Client: The target is a DUF6457 domain-containing protein, with this sequence: MSTYPPGLDRWAAEVAPALGLGDAQVPTGLLLDVTRDVAHSVLRPAGPITTYLIGLAVANGMSADDAAAKIRELVEAKELAREETPE

The starting minibinder is: SNDKVDKVITATTTAAIKALNSGEDKKVATEKVINATVNAIEKVEEEGDKGDEPLYAASLVLYLVAKARAQ

Folding the sequences together gives this model.
């Protein structure tokens, strides 16, 4: 499900200039999917921390898609382990 | 709710702008932004917000902070 609160794209567009980034492209859907998956499978604050790390990876030349795919692999491994030891 | 999202946004954005203007080492500035964000999220969760909206707002800000620091 990729339904997110309206206005998050507008918010990102307001923040980018405030941080000196101009009209930076923000892969909002990708970032929010990662946030949801990480927060639910790892720890809620880990979601935003992970998107920060993705931002660093992207700034160093990795594509956002590739960074997110690596994170999803870690999340899937975590979820699979949880299924094998449910409480 | 919108009020709790605003609290996380304010804390994260304020920490981010301060970090960008500080001239501090990149690692120290990063740590401060992350800590401010984590603290704000934990506070709204203690107030009973179980939604993901504060997390989403923080995620967008932190992504942009990381990119801004690479500039």
């Amino acid at each position: 499900m990729s339904t997110y609160p309206p206005g998050l794209d507008r918010w990102a567009a307001e923040v980018a200039p405030a941080l000196g980034l101009g009209d930076a492209q923000v892969p909002t859907g990708l970032l929010l999917d990662v946030t949801r998956d990480v927060a639910h499978s790892v720890l809620r604050p880990a979601g935003p921390i992970t998107t920060y790390l993705i931002g660093l990876a992207v700034a160093n030349g990795m594509s956002a898609d590739d960074a997110a795919a690596k994170i999803r692999e870690l999340v899937e491994a975590k979820e699979l382990a949880r299924e094998e030891t449910p409480e | 709710s919108n009020d709790k999202v605003d609290k996380v946004i304010t804390a994260t954005t304020t920490a981010a702008i301060k970090a960008l203007n500080s001239g501090e080492d990149k690692k120290v500035a990063t740590e401060k932004v992350i800590n401010a964000t984590v603290n704000a999220i934990e506070k709204v969760e203690e107030e009973g917000d179980k939604g993901d909206e504060p997390l989403y707002a923080a995620s967008l800000v932190l992504y942009l902070v990381a990119k801004a620091r690479a500039q």

Consultant: All structures and binding changes here are computed predictions, not experimental observations.

Client: In the first trial, how does changing binder leucine 60 to threonine affect binding strength? The leucine sits in helix 3, against target Leu8, Thr28, Leu31 and Leu32.

Consultant: Predicted binding strength is about the same, so the start remains the running best. Threonine keeps target Leu8 and reaches Ala12 but gives up the others, which suggests that leucine's full reach is dispensable.

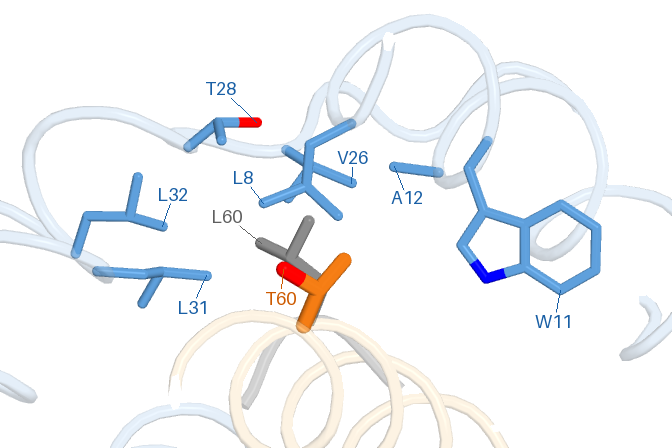
Leucine 60 to threonine, with the old side chain gray, the new one orange, and target residues including Leu8, Ala12 and Leu32 blue. Only one of the repeated predictions is pictured each time, with dashes for its possible hydrogen bonds; the discussion ignores those that don't recur across predictions.

Client: Would lysine 50 to glutamate help or hurt? This binder loop residue makes a backbone hydrogen bond with target Arg44.

Consultant: Neither, in the prediction. The hydrogen bond goes, and the glutamate only grazes target Arg44. An opposite charge probably offers little unless it is positioned to pair with the arginine.

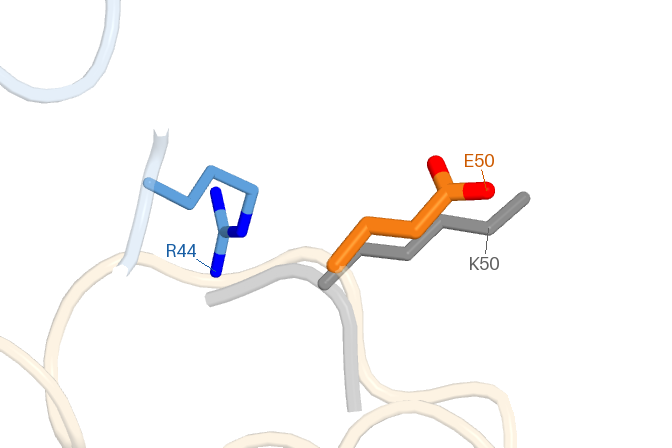
Lysine 50 to glutamate, beside target Arg44.

Client: Back at the binder leucine facing target Leu8, Thr28, Leu31 and Leu32, does leucine 60 to alanine strengthen or weaken the complex?

Consultant: It is predicted to do neither. Alanine scarcely reaches target Leu8 and Leu31, and binder Tyr56 loses target Tyr4 and Leu8. Apparently the rest of the interface can hold with less packing here.

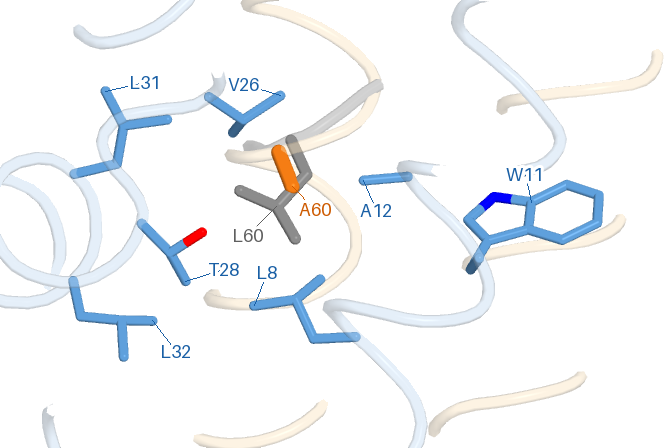
Leucine 60 to alanine, with target Leu8, Thr28, Leu31 and Leu32.

Client: What happens in that same patch with binder leucine 60 to valine?

Consultant: Modelled binding is roughly unchanged, and leucine stays. The shorter, branched valine trades leucine's partners for target Ala12, again suggesting a loose requirement for shape.

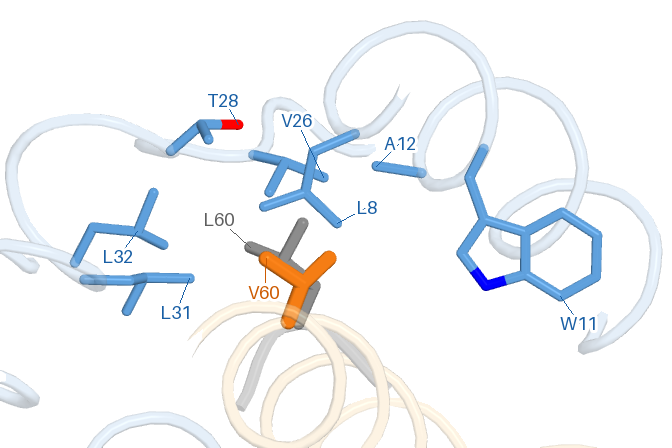
Leucine 60 to valine, with target Leu8, Ala12, Leu31 and Leu32.

Client: What is the impact of valine 38 to isoleucine? This valine in binder helix 2 rests on target Pro45 and Ile49.

Consultant: Computed binding strength is essentially unaffected. Isoleucine keeps target Ile49 but loses Pro45, so its extra carbon seems to add no useful packing.

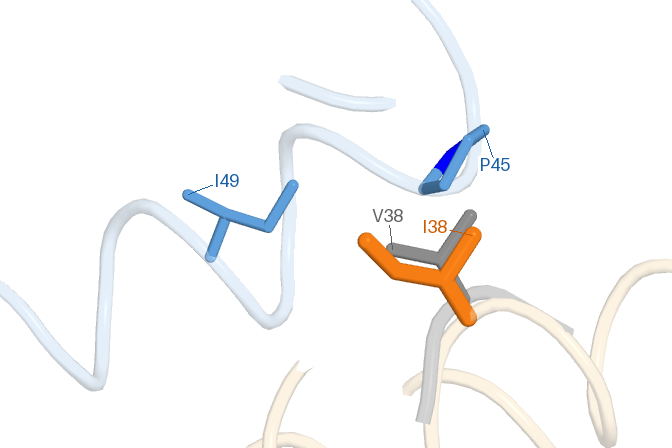
Valine 38 to isoleucine, with target Pro45 and Ile49.

Client: Would arginine 69 to leucine help or hurt? The arginine, near the end of binder helix 3, only brushes target Tyr52.

Consultant: It is predicted to help, and this becomes the running best. Leucine settles against target Tyr52. A compact nonpolar side chain probably suits this ring better than a long, flexible, charged one that hardly engages it.

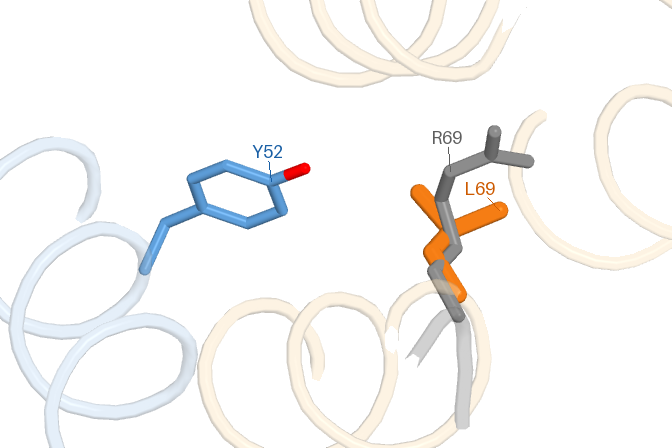
Arginine 69 to leucine, beside target Tyr52.

Client: With binder Leu69 carried forward, does lysine 67 to asparagine strengthen or weaken the complex? The lysine, in helix 3, lies against target Leu21 and Gly55.

Consultant: Neither, as modelled, so lysine stays. The shorter asparagine retains target Leu21 and loses Gly55, implying that neither the charge nor the longer reach contributes much.

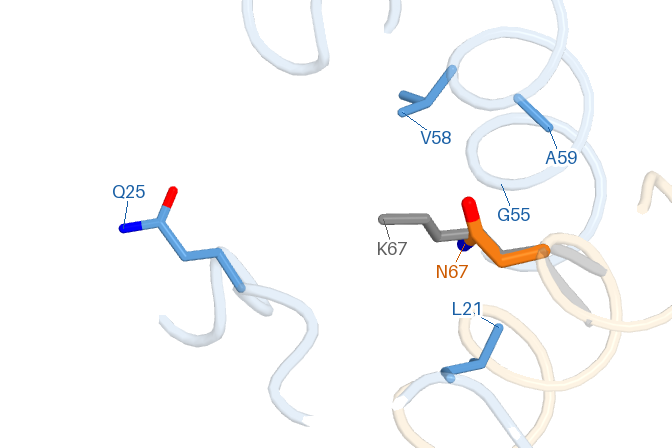
Lysine 67 to asparagine, with target Leu21 and Gly55.

Client: What happens if we go with valine 65 to tyrosine in binder helix 3? In the running best, the valine makes only glancing contact with target Leu19 and Tyr52.

Consultant: Predicted binding improves greatly, giving a new running best. The new ring lies against target Tyr52. Elsewhere, binder Tyr63 gains contact with target Thr51, while binder Thr30 loses its hydrogen bond to target Tyr52. The larger aromatic side chain likely fills space that valine leaves open, outweighing the lost bond.

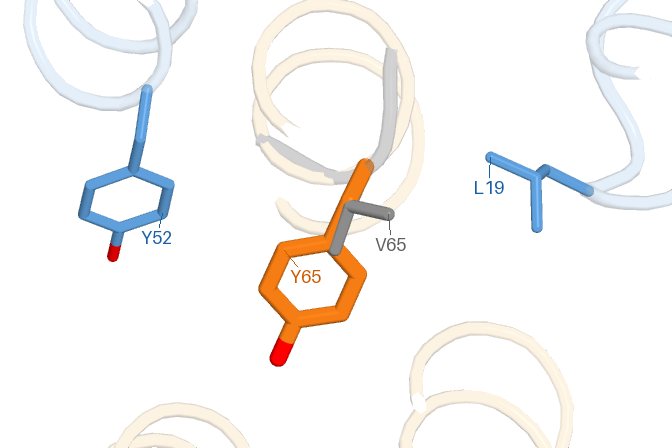
Valine 65 to tyrosine, with target Leu19 and Tyr52.

Client: On the binder carrying Tyr65 and Leu69, identify the impact of leucine 62 to proline. The leucine, midway along helix 3, contacts target Pro48 and Tyr52.

Consultant: Predicted binding strength decreases, so leucine stays. Proline touches the same partners, but binder Lys50 and Leu55 lose their respective hydrogen bond and packing with target Arg44, although some contacts form elsewhere. Proline lacks the backbone amide hydrogen that a helix relies on, so it probably strains the main binding helix.

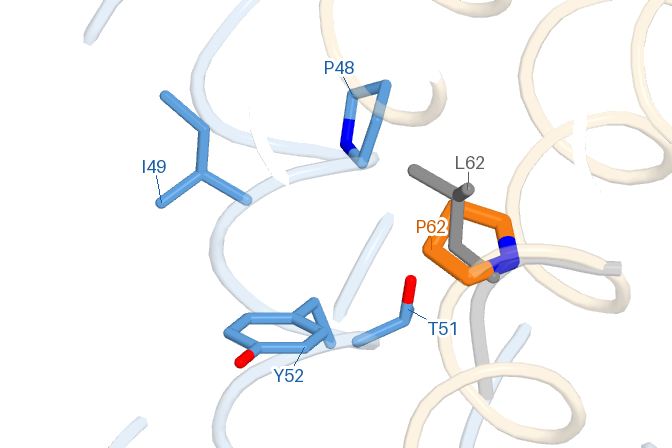
Leucine 62 to proline, with target Pro48 and Tyr52.

Client: Would tyrosine 56 to asparagine help or hurt? Early in binder helix 3, this ring touches target Tyr4, Leu8, Leu32 and Thr35.

Consultant: Neither, really, according to the prediction. Asparagine keeps only target Leu32. Binder Asp52 also loses its salt bridge to target Arg44, and binder Leu60 sheds some packing. The contacts do not explain why these losses cost so little.

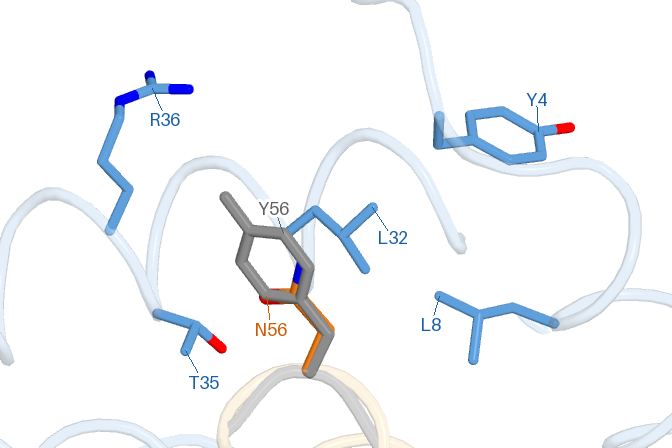
Tyrosine 56 to asparagine, with target Tyr4, Leu8, Leu32 and Thr35.

Client: Does valine 61 to methionine strengthen or weaken the complex? This valine in binder helix 3 currently rests on target Val15.

Consultant: It is expected to do neither. Methionine reaches target Trp11 as well as Val15, while binder Leu64 loses target Ala16. The gain and loss may offset each other.

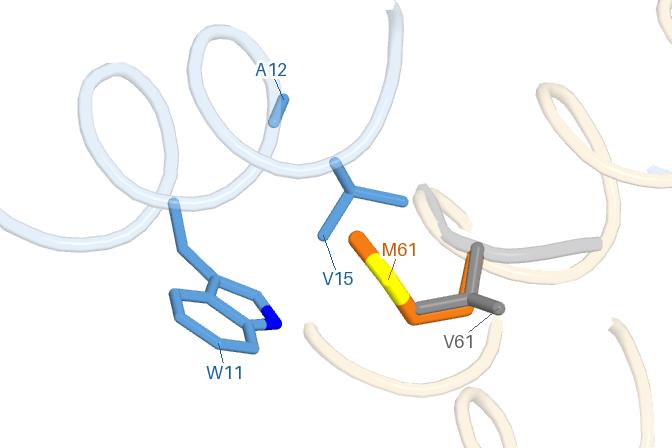
Valine 61 to methionine, with target Trp11, Ala12 and Val15.

Client: What happens with tyrosine 63 to isoleucine? From binder helix 3, the tyrosine spans target Val26, Pro27, Leu31, Thr51, Ile54 and Gly55.

Consultant: Modelled binding gets weaker, and tyrosine stays. Isoleucine misses target Thr51 and Ile54, and among other shifts, the salt bridge from binder Asp52 to target Arg44 disappears. The long aromatic side chain probably bridges this pocket in a way the shorter, branched one cannot.

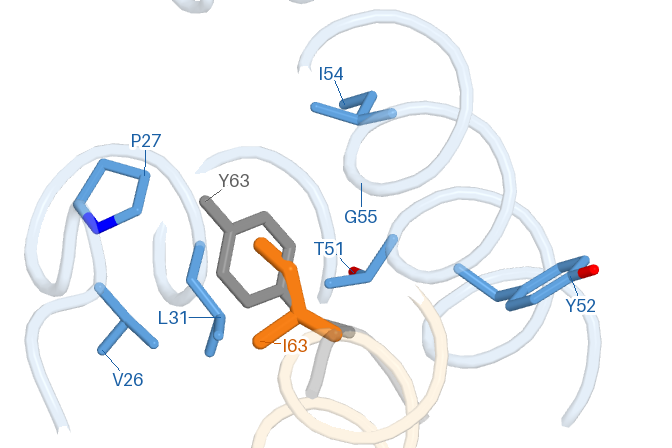
Tyrosine 63 to isoleucine, with target Val26, Pro27, Leu31, Thr51, Ile54 and Gly55.

Client: How does leucine 64 to isoleucine affect binding strength? This leucine in binder helix 3 nestles among target Ala12, Val15, Ala16, Leu21 and Val26.

Consultant: Computed binding strength hardly changes, so the running best stands. Isoleucine keeps those partners and adds target Leu19, while binder Ala68 loses target Leu21. This nonpolar patch seems to accept either isomer.

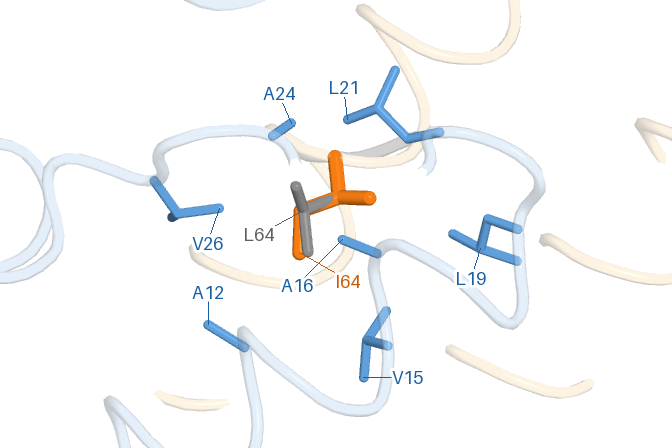
Leucine 64 to isoleucine, with target Ala12, Val15, Ala16, Leu19, Leu21 and Val26.

Client: Would serine 59 to asparagine help or hurt? The serine in binder helix 3 sits against target Thr35 and Thr51, with a hydrogen bond to the former and a backbone hydrogen bond with the latter.

Consultant: It is predicted to hurt badly, so serine stays. Asparagine still touches both threonines and bonds to target Thr35, but the backbone bond with Thr51 is lost. Target Arg44 also loses its packing with binder Glu45 and its backbone bonds with binder Lys50 and Gly51, though hydrogen bonds form elsewhere. Asparagine is probably too large for this snug polar site and shifts how the binder sits.

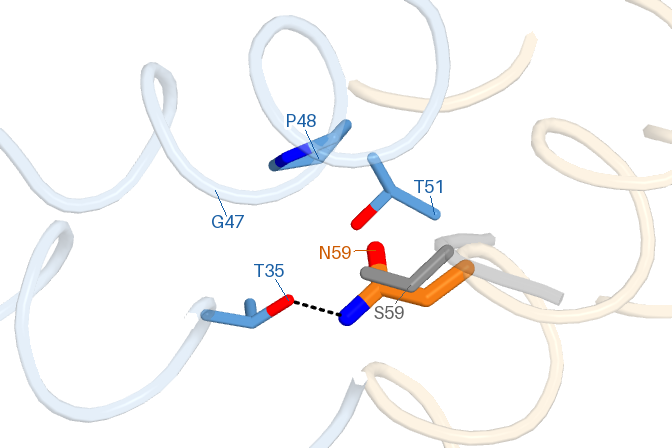
Serine 59 to asparagine, with target Thr35, Gly47, Pro48 and Thr51.

Client: Does binder leucine 60 to isoleucine strengthen or weaken the complex? In the running best, the leucine still meets target Leu8, Thr28, Leu31 and Leu32.

Consultant: Neither, by the prediction. Isoleucine contacts target Ala12, Thr28 and Leu32. Together with threonine, alanine and valine, it suggests that this position is tolerant despite its many neighbours.

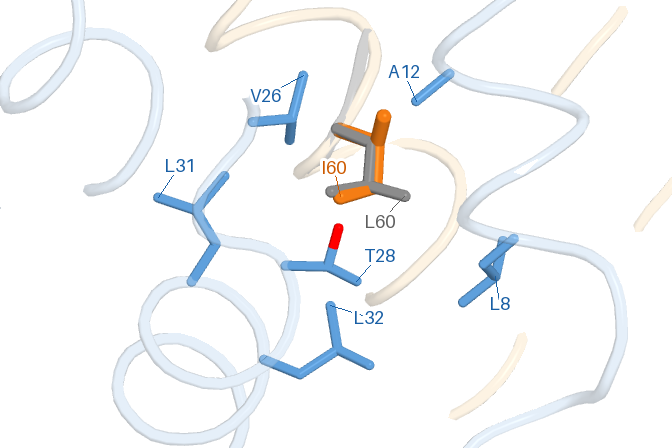
Leucine 60 to isoleucine, with target Leu8, Ala12, Thr28, Leu31 and Leu32.

Client: What happens if we take glutamate 53 to serine? The glutamate, near the start of binder helix 3, leans on target Pro5.

Consultant: Very little happens to predicted binding. Serine hardly reaches target Pro5, so that contact is probably of minor value.

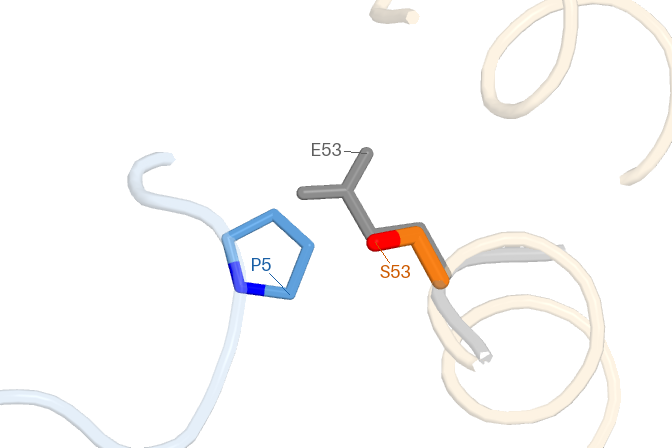
Glutamate 53 to serine, beside target Pro5.

Client: Identify the impact of isoleucine 9 to alanine. The isoleucine, in binder helix 1, lies against target Trp11.

Consultant: Predicted binding strength increases, and the substitution joins the running best. Alanine still touches target Trp11, binder Val61 now meets that ring too, and binder Lys50 gains packing against target Arg44. The smaller side chain may let the tryptophan settle closer, and alanine also favors a helix.

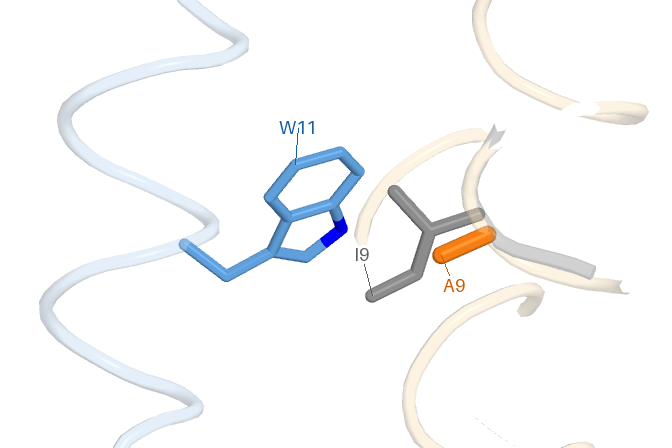
Isoleucine 9 to alanine, beside target Trp11.

Client: Would alanine 58 to tryptophan help or hurt? This alanine in binder helix 3 rests on target Pro48.

Consultant: It is expected to hurt a great deal, and alanine stays. Tryptophan still contacts target Pro48, and binder Ile41 gains target Pro45 and Pro48. However, binder Asp52 loses its salt bridge to target Arg44, binder Lys50 loses its packing there, and binder Leu64 loses target Val26. The bulky ring likely forces the interface to rearrange around a spot suited to a methyl group.

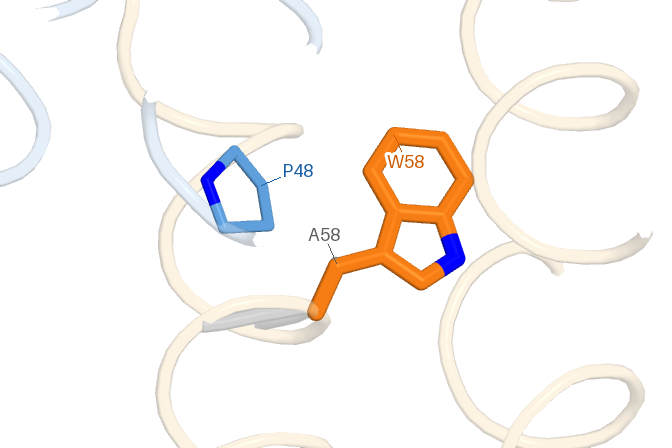
Alanine 58 to tryptophan, beside target Pro48.

Client: Which design is best overall?

Consultant: The one combining arginine 69 to leucine, valine 65 to tyrosine and isoleucine 9 to alanine. It is predicted to bind far better than the start, and its interface is modelled with confidence. Its sequence is: SNDKVDKVATATTTAAIKALNSGEDKKVATEKVINATVNAIEKVEEEGDKGDEPLYAASLVLYLYAKALAQ

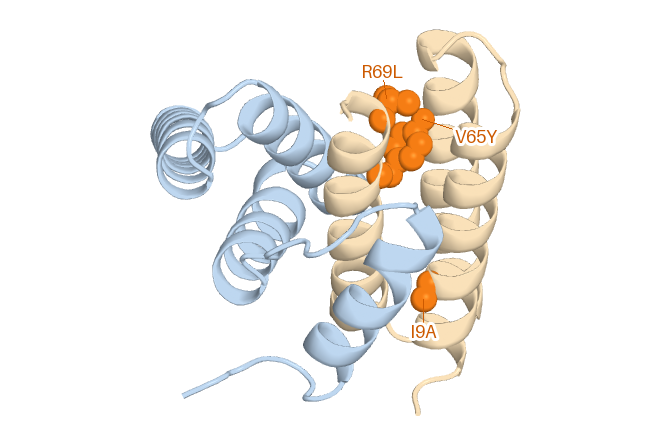
The whole final complex, with the target pale blue, the binder pale orange and the side chains that differ from the start as orange spheres.

Client: What does this target want from a binder?

Consultant: The predictions favor an intact binder helix 3 carrying most of the interface. They prefer aromatic side chains at binder position 63, spanning the pocket from target Val26 to Ile54, and at 65, against target Tyr52. Leucine is favored over arginine at binder position 69, although its contact with target Tyr52 is not evident in the final model. Either leucine or isoleucine at binder position 64 suits the nonpolar patch around target Val15.

Elsewhere they favor small residues: binder Ala58 against target Pro48, binder Ser59 between target Thr35 and Thr51, and binder Ala9 beside target Trp11. Binder Glu45, Lys50, Gly51 and Asp52 surround target Arg44. Every substitution predicted to weaken binding disturbs that network, but so do some neutral ones, so those losses alone do not account for the outcomes.

Binder positions 38, 50, 53, 56, 60, 61 and 67 tolerate the substitutions tried, without clear gain. What the predictions disfavor in the binder is added bulk at 58 or 59, proline at 62, and trading the ring at 63 for a shorter, branched side chain.